The target is a Mor transcription activator domain-containing protein from an unclassified Dysgonomonas, possibly just one domain of it. Its binding site is mostly helical, with both hydrophobic and charged side chains.

Target sequence: MKVFEALTFARPLVESILQAGANPKDVQYLEMYSEYLRLEGEGHKKVYIAAVLSDEYDITERTFYDIIKRLGRDLN

Starting design, a 73-residue minibinder that meets the site with two helices: SKEELKKILKALSEMIDALQSFKERRQEKIKEYAKNPNGAAKIKKAKKQIETAEGRMDFASDLYRETKREYNQ

This is the structural model for those sequences.
Amino acid sequence: MKVFEALTFARPLVESILQAGANPKDVQYLEMYSEYLRLEGEGHKKVYIAAVLSDEYDITERTFYDIIKRLGRDLN
Amino acid sequence: SKEELKKILKALSEMIDALQSFKERRQEKIKEYAKNPNGAAKIKKAKKQIETAEGRMDFASDLYRETKREYNQ
Repeated sequence: MKVFEALTFARPLVESILQAGANPKDVQYLEMYSEYLRLEGEGHKKVYIAAVLSDEYDITERTFYDIIKRLGRDLN
Repeated sequence: SKEELKKILKALSEMIDALQSFKERRQEKIKEYAKNPNGAAKIKKAKKQIETAEGRMDFASDLYRETKREYNQ
């Protein structure tokens, strides 16, 4: 996809995400969120997932839960 | 509007900075994992995470540049 085409579609999407209250710095944790969904889908308990992923990404479990909650919010 | 573009530029700058910091932390973890004889799988994963972050930084930088150009018009 050309840069111009991405800007035509991507820039309005960025604006919509910001209006919904997303935190731009959470982009650094998109892979962590994908891993959370995978581990949850495999049936692991949330407490276990939080311990493993927070250790891997060098964040507290509190921060892990905050990030997952923010990234998991529905857009309106 | 210029106000909307300004918000987008700020968000993109924050995204780029966060991704750069993430890369640096993964690079430091690779050094740590290299000290462990069982660290090879973690190193492979961390390198993939860095590659993904670099691609996201490139995209965000292109979007920033084009948005900045429009803002300055």

All structures and binding effects here are computed predictions, and none is an experimental measurement. Each trial is compared with the parent, meaning the best design so far.

## Trial 1: L5D and F22T

For binding to the target, L5D with F22T is predicted to be detrimental. On binder helix 1, Leu5 rests against target Arg11, and Phe22 against target Gln28 and Tyr57. Asp5 makes no lasting contact, while Thr22 only hydrogen-bonds to Gln28. Lost packing is the likely cost, though neither substitution can be singled out. The starting design remains the parent.

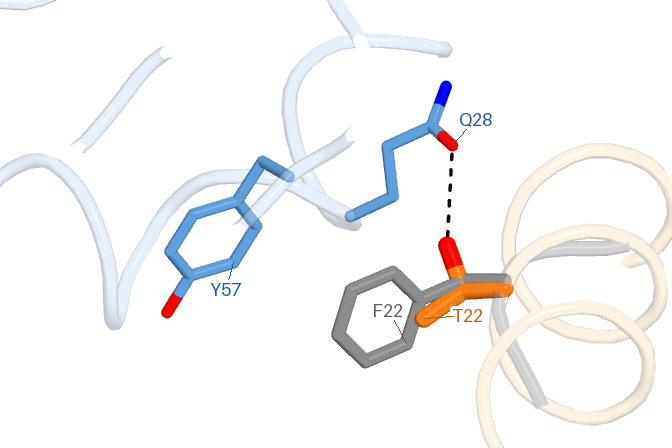
F22T beside target Gln28 and Tyr57, with the old side chain gray, the new one orange and target residues blue. Each close-up shows one of several predicted models, with close polar atoms joined by dashes; some don't hold up in repeat predictions, and the text doesn't count them.

## Trial 2: A11F and R56K

Together, A11F and R56K in the binder strengthen predicted binding. Ala11 touches target Leu18 and Pro24, and the larger Phe11 also reaches Val14 and Ala22. On helix 2, Arg56 lies against target Leu30, whereas Lys56 hydrogen-bonds to the Val27 backbone and forms a salt bridge with Glu31. Either fuller hydrophobic coverage or the new polar pairing could explain the gain. Both substitutions carry forward.

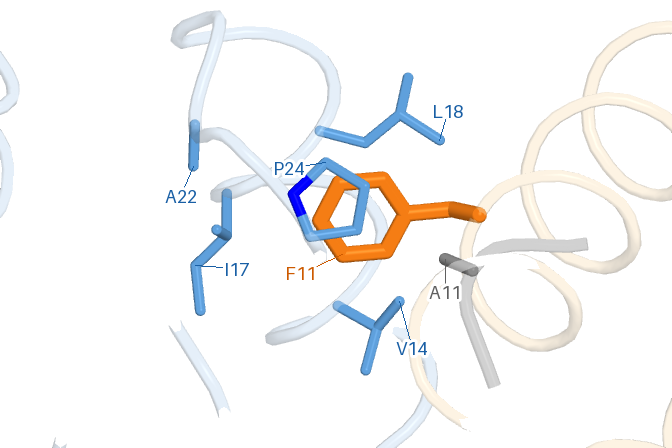
A11F with target Val14, Ile17, Leu18, Ala22 and Pro24.

## Trial 3: E70D

The E70D change is predicted to help binding. Near the end of binder helix 2, either acid forms a salt bridge with target Arg11. Aspartate is one methylene shorter and may let the helix settle more favorably, which would fit a new backbone hydrogen bond between binder Glu66 and that arginine. Asp70 is kept.

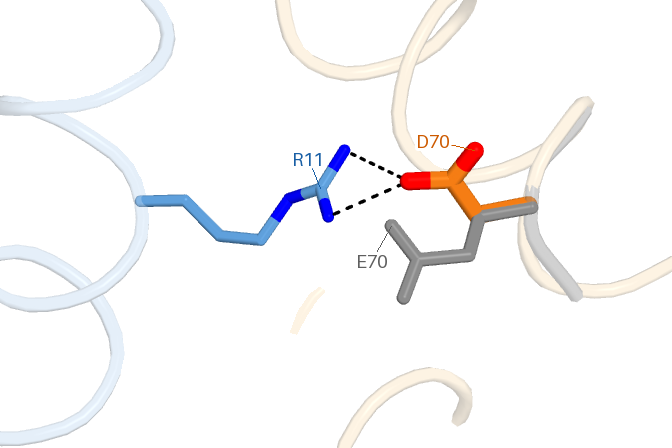
E70D next to target Arg11.

## Trial 4: K56D

For the K56D variant, predicted affinity falls relative to the parent. Binder Lys56 bonds to the target's Val27 backbone and Glu31, but Asp56 finds no stable partner. A short, negative side chain can neither donate that hydrogen bond nor pair with glutamate, which probably accounts for the loss. Lys56 stays.

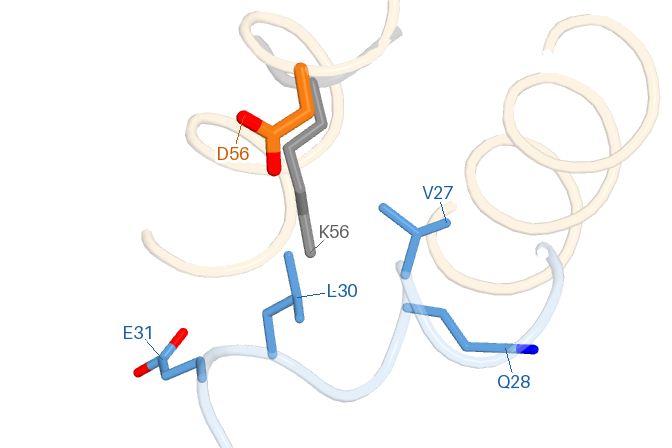
K56D with target Val27, Gln28, Leu30 and Glu31.

## Trial 5: K45E

For modelled binding, K45E is detrimental. Lys45, on binder helix 2, forms a salt bridge with target Glu56. Glu45 instead puts negative charge near both Glu35 and Glu56 of the target, and binder Gln49 loses its hydrogen bond to Glu56. Attraction appears to have become repulsion, and the parent keeps lysine.

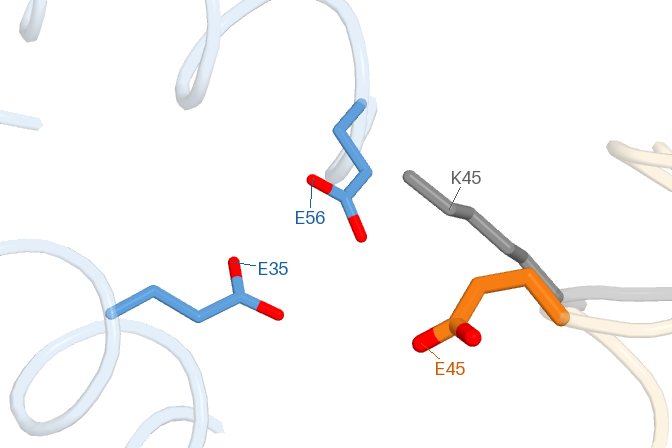
K45E near target Glu35 and Glu56.

## Trial 6: E4M

E4M, early in binder helix 1, strengthens predicted binding. Glu4 sits against target Glu15, bringing like charges together. Neutral, flexible Met4 keeps that contact and extends to target Gln19. Relief of repulsion and added packing may both contribute, and Met4 joins the parent.

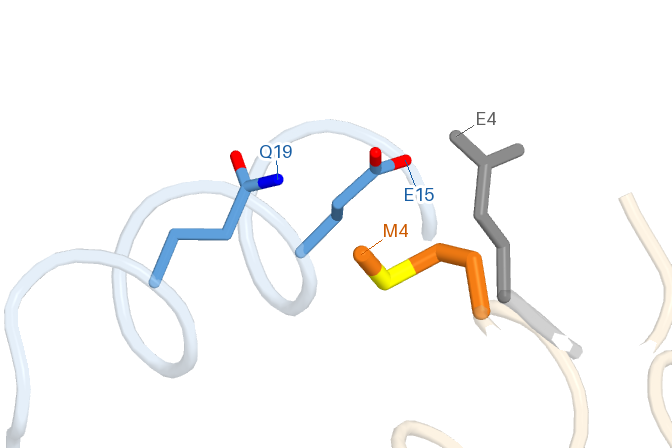
E4M beside target Glu15 and Gln19.

## Trial 7: K29R

The K29R change is about neutral for predicted binding. At this helix 1 position, lysine and arginine both lie against target Asp58 and form a salt bridge with it. Binder Arg26 also gains a bridge to Asp58, without evident benefit. Either positive side chain seems to serve, so Lys29 remains.

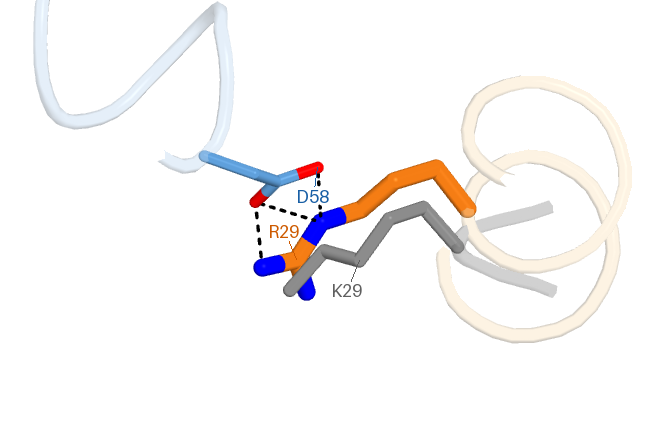
K29R next to target Asp58.

## Trial 8: T67Y

With T67Y, computed affinity drops below the parent's. Thr67, on binder helix 2, touches and hydrogen-bonds to target Arg11. Tyr67 also touches it, bonding to its backbone. However, binder Ile8 loses contact with Arg11, and binder Phe11 and Leu12 lose target Val14. The bulky ring may be displacing the neighboring helix. Thr67 is retained.

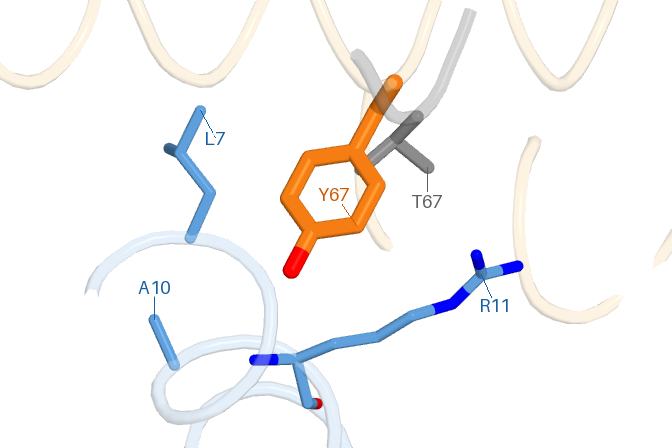
T67Y with target Leu7, Ala10 and Arg11.

## Trial 9: D62L

For binding to the target, D62L is predicted to be beneficial. Asp62, on binder helix 2, contacts target Leu7, while Leu62 only grazes Ala6, so its own contacts do not explain the gain. Nearby, binder Phe59, Leu63 and Glu66 pick up target Met1, Ala6 and Val3 respectively, as some contacts with Leu7 and Arg11 disappear. Removing a charge may let the helix reseat on this nonpolar surface. Leu62 carries forward.

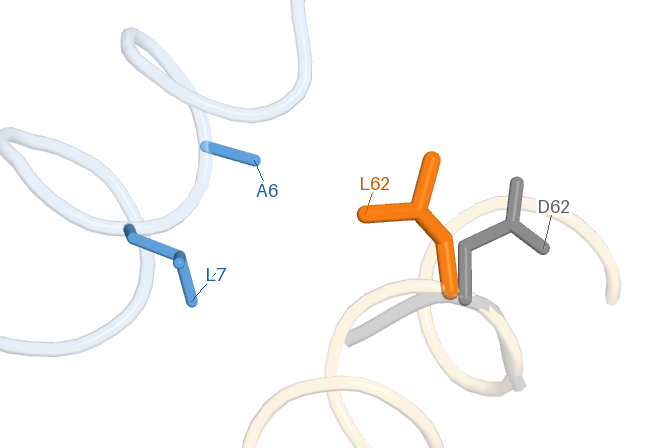
D62L near target Ala6 and Leu7.

## Trial 10: R25Y and T67Y

R25Y and T67Y, one on each binder helix, greatly weaken predicted binding. Arg25 hydrogen-bonds to target Gln28, whereas Tyr25 touches and bonds to Asp58. Tyr67 again bonds to the target Arg11 backbone, with the same helix 1 losses as in trial 8. The larger drop suggests an added cost from R25Y, but it is not tested alone and the parent has since changed. Neither is kept.

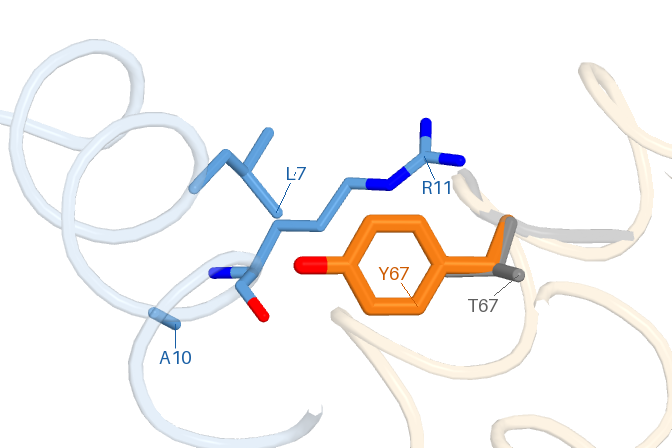
T67Y alongside target Leu7, Ala10 and Arg11.

## Trial 11: F22H

The F22H change hurts binding in the model. Binder His22 contacts target Gln28 and Tyr57 just as phenylalanine does, but binder Leu19 and Gln49 lose their respective packing against those residues. A smaller, more polar ring probably supports this cluster less well. Phe22 stays.

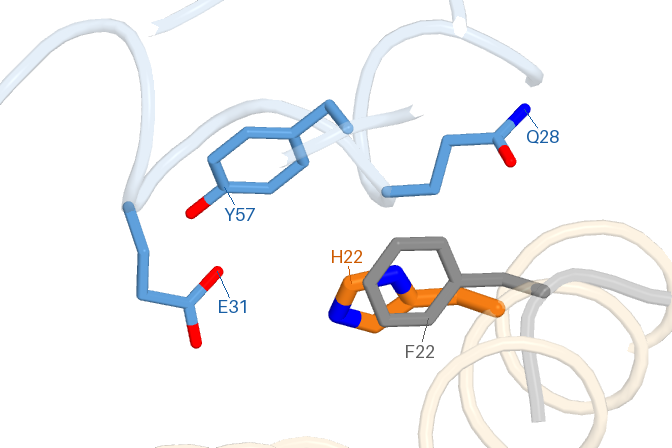
F22H with target Gln28, Glu31 and Tyr57.

## Trial 12: F11W

For the F11W variant, expected affinity falls. Binder Phe11 nestles among target Val14, Ile17, Leu18, Ala22 and Pro24. Trp11 keeps most of that packing and hydrogen-bonds to the Ala22 backbone, yet binder Leu12 loses Val14 and helix 2 contacts shift. The indole may be too large to fit without disturbing its neighbors, and Phe11 remains.

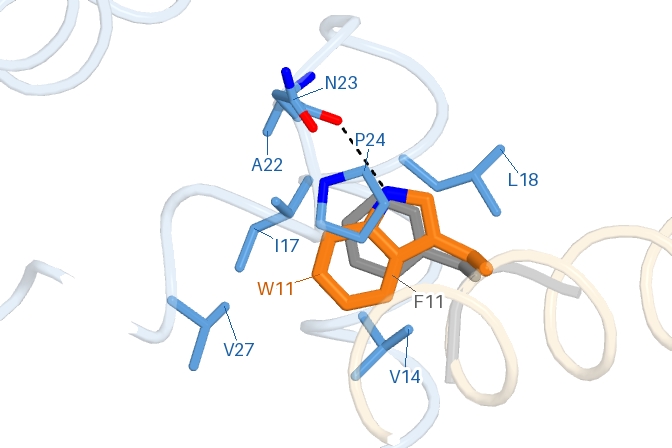
F11W among target Val14, Ile17, Leu18, Ala22 and Pro24.

## Trial 13: K56I

For predicted binding, K56I is severely detrimental. Binder Ile56 merely brushes target Val27 and Leu30, giving up lysine's backbone hydrogen bond and its salt bridge to Glu31. Taken with K56D, this suggests the position needs reach and a positive hydrogen-bond donor. The parent is unchanged.

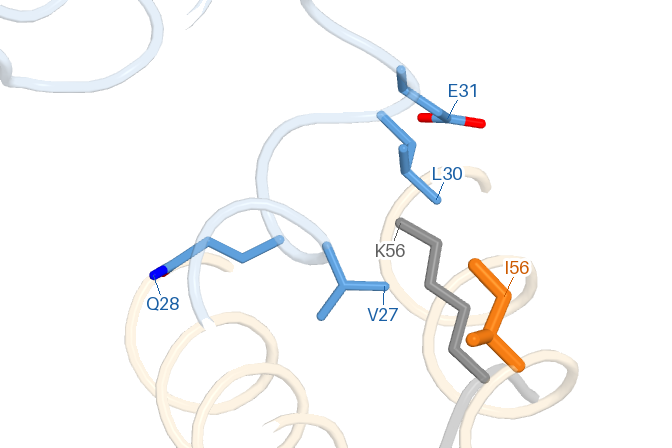
K56I with target Val27, Gln28, Leu30 and Glu31.

## Trial 14: F22Y

F22Y, which adds a hydroxyl to the binder's ring, sharply weakens modelled binding. Tyr22 still lies against target Gln28 and Tyr57, but binder Leu19 loses Gln28, and target Glu56 loses packing from binder Lys45 and a hydrogen bond from Gln49. As with histidine, added polarity may fit poorly, though the contacts do not fully explain so large a drop. Phe22 is retained.

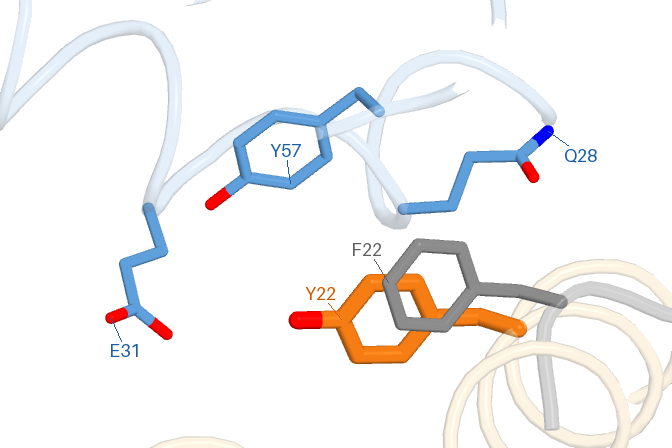
F22Y with target Gln28, Glu31 and Tyr57.

## Trial 15: R26Y

The R26Y change is predicted to hurt binding. On binder helix 1, both side chains hydrogen-bond to the target Glu56 backbone, although binder Gln49 loses its bond to that residue in the variant. Arginine's charge may suit the acidic surroundings better than a neutral ring. Arg26 stays.

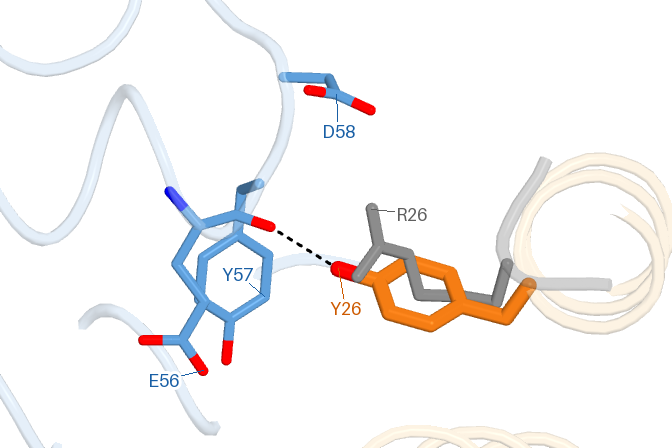
R26Y beside target Glu56, Tyr57 and Asp58.

## Trial 16: I8N

With I8N, predicted affinity falls steeply. Ile8, on binder helix 1, packs against target Arg11 and Glu15, while Asn8 offers only a hydrogen bond to Glu15. Binder Leu12 also loses target Val14. Charged residues have nonpolar stems, and covering them is probably worth more here than one polar bond. Ile8 is kept.

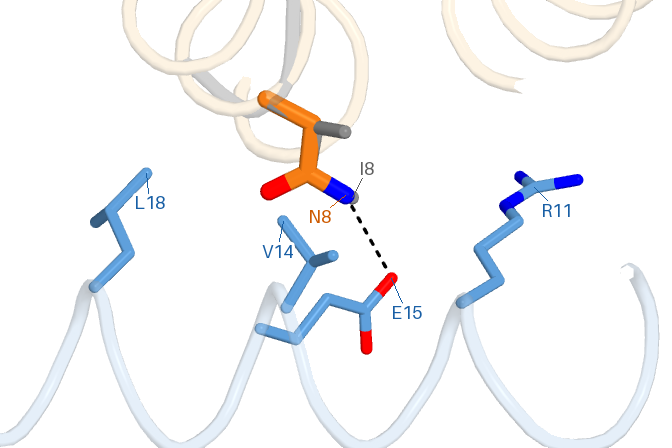
I8N with target Arg11, Val14, Glu15 and Leu18.

## Trial 17: D70Q

For computed binding, D70Q is detrimental. The salt bridge from binder Asp70 to target Arg11 becomes a hydrogen bond from neutral Gln70. Together with E70D, this suggests that both charge and length matter. Asp70 remains.

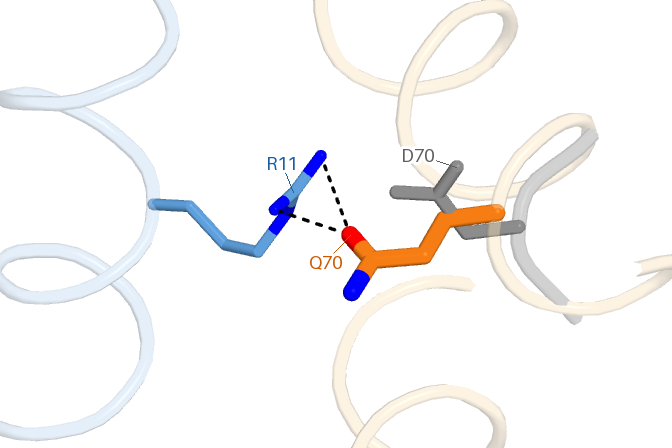
D70Q next to target Arg11.

## The resulting design

The best design carries E4M, A11F, R56K, D62L and E70D. It is predicted to bind far better than the start, and its interface is modelled with confidence.

Final sequence: SKEMLKKILKFLSEMIDALQSFKERRQEKIKEYAKNPNGAAKIKKAKKQIETAEGKMDFASLLYRETKRDYNQ

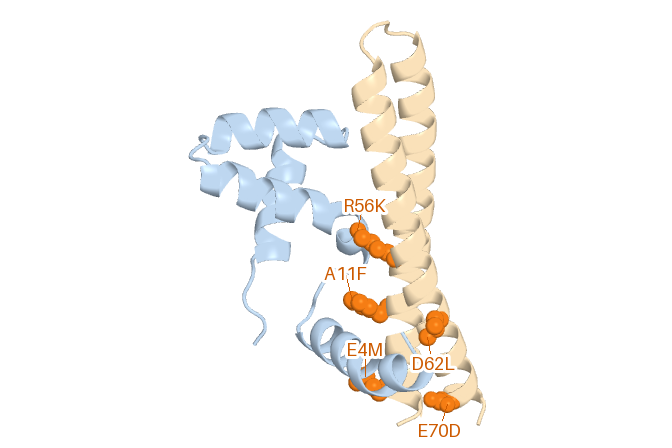
The whole final complex, with the target pale blue, the binder pale orange and side chains that differ from the start as orange spheres.

## What this target wants

On binder helix 1, the predictions favor nonpolar side chains of fitting size: Met4 by target Glu15 and Gln19, Ile8 across Arg11 and Glu15, Phe11 in the patch around Leu18 and Pro24, and Phe22 against Gln28 and Tyr57. On helix 2, they prefer leucine to aspartate at position 62.

They also favor complementary charges: binder Lys56 for target Glu31 and the Val27 backbone, binder Lys45 and Arg26 near target Glu56, and binder Asp70 for target Arg11. Binder position 29 accepts lysine or arginine.

They argue against acids at binder positions 4, 45 and 56, polar replacements at 8 and 22, loss of charge at 26, 56 and 70, and the extra bulk of Trp11 or Tyr67, even where it brings a hydrogen bond.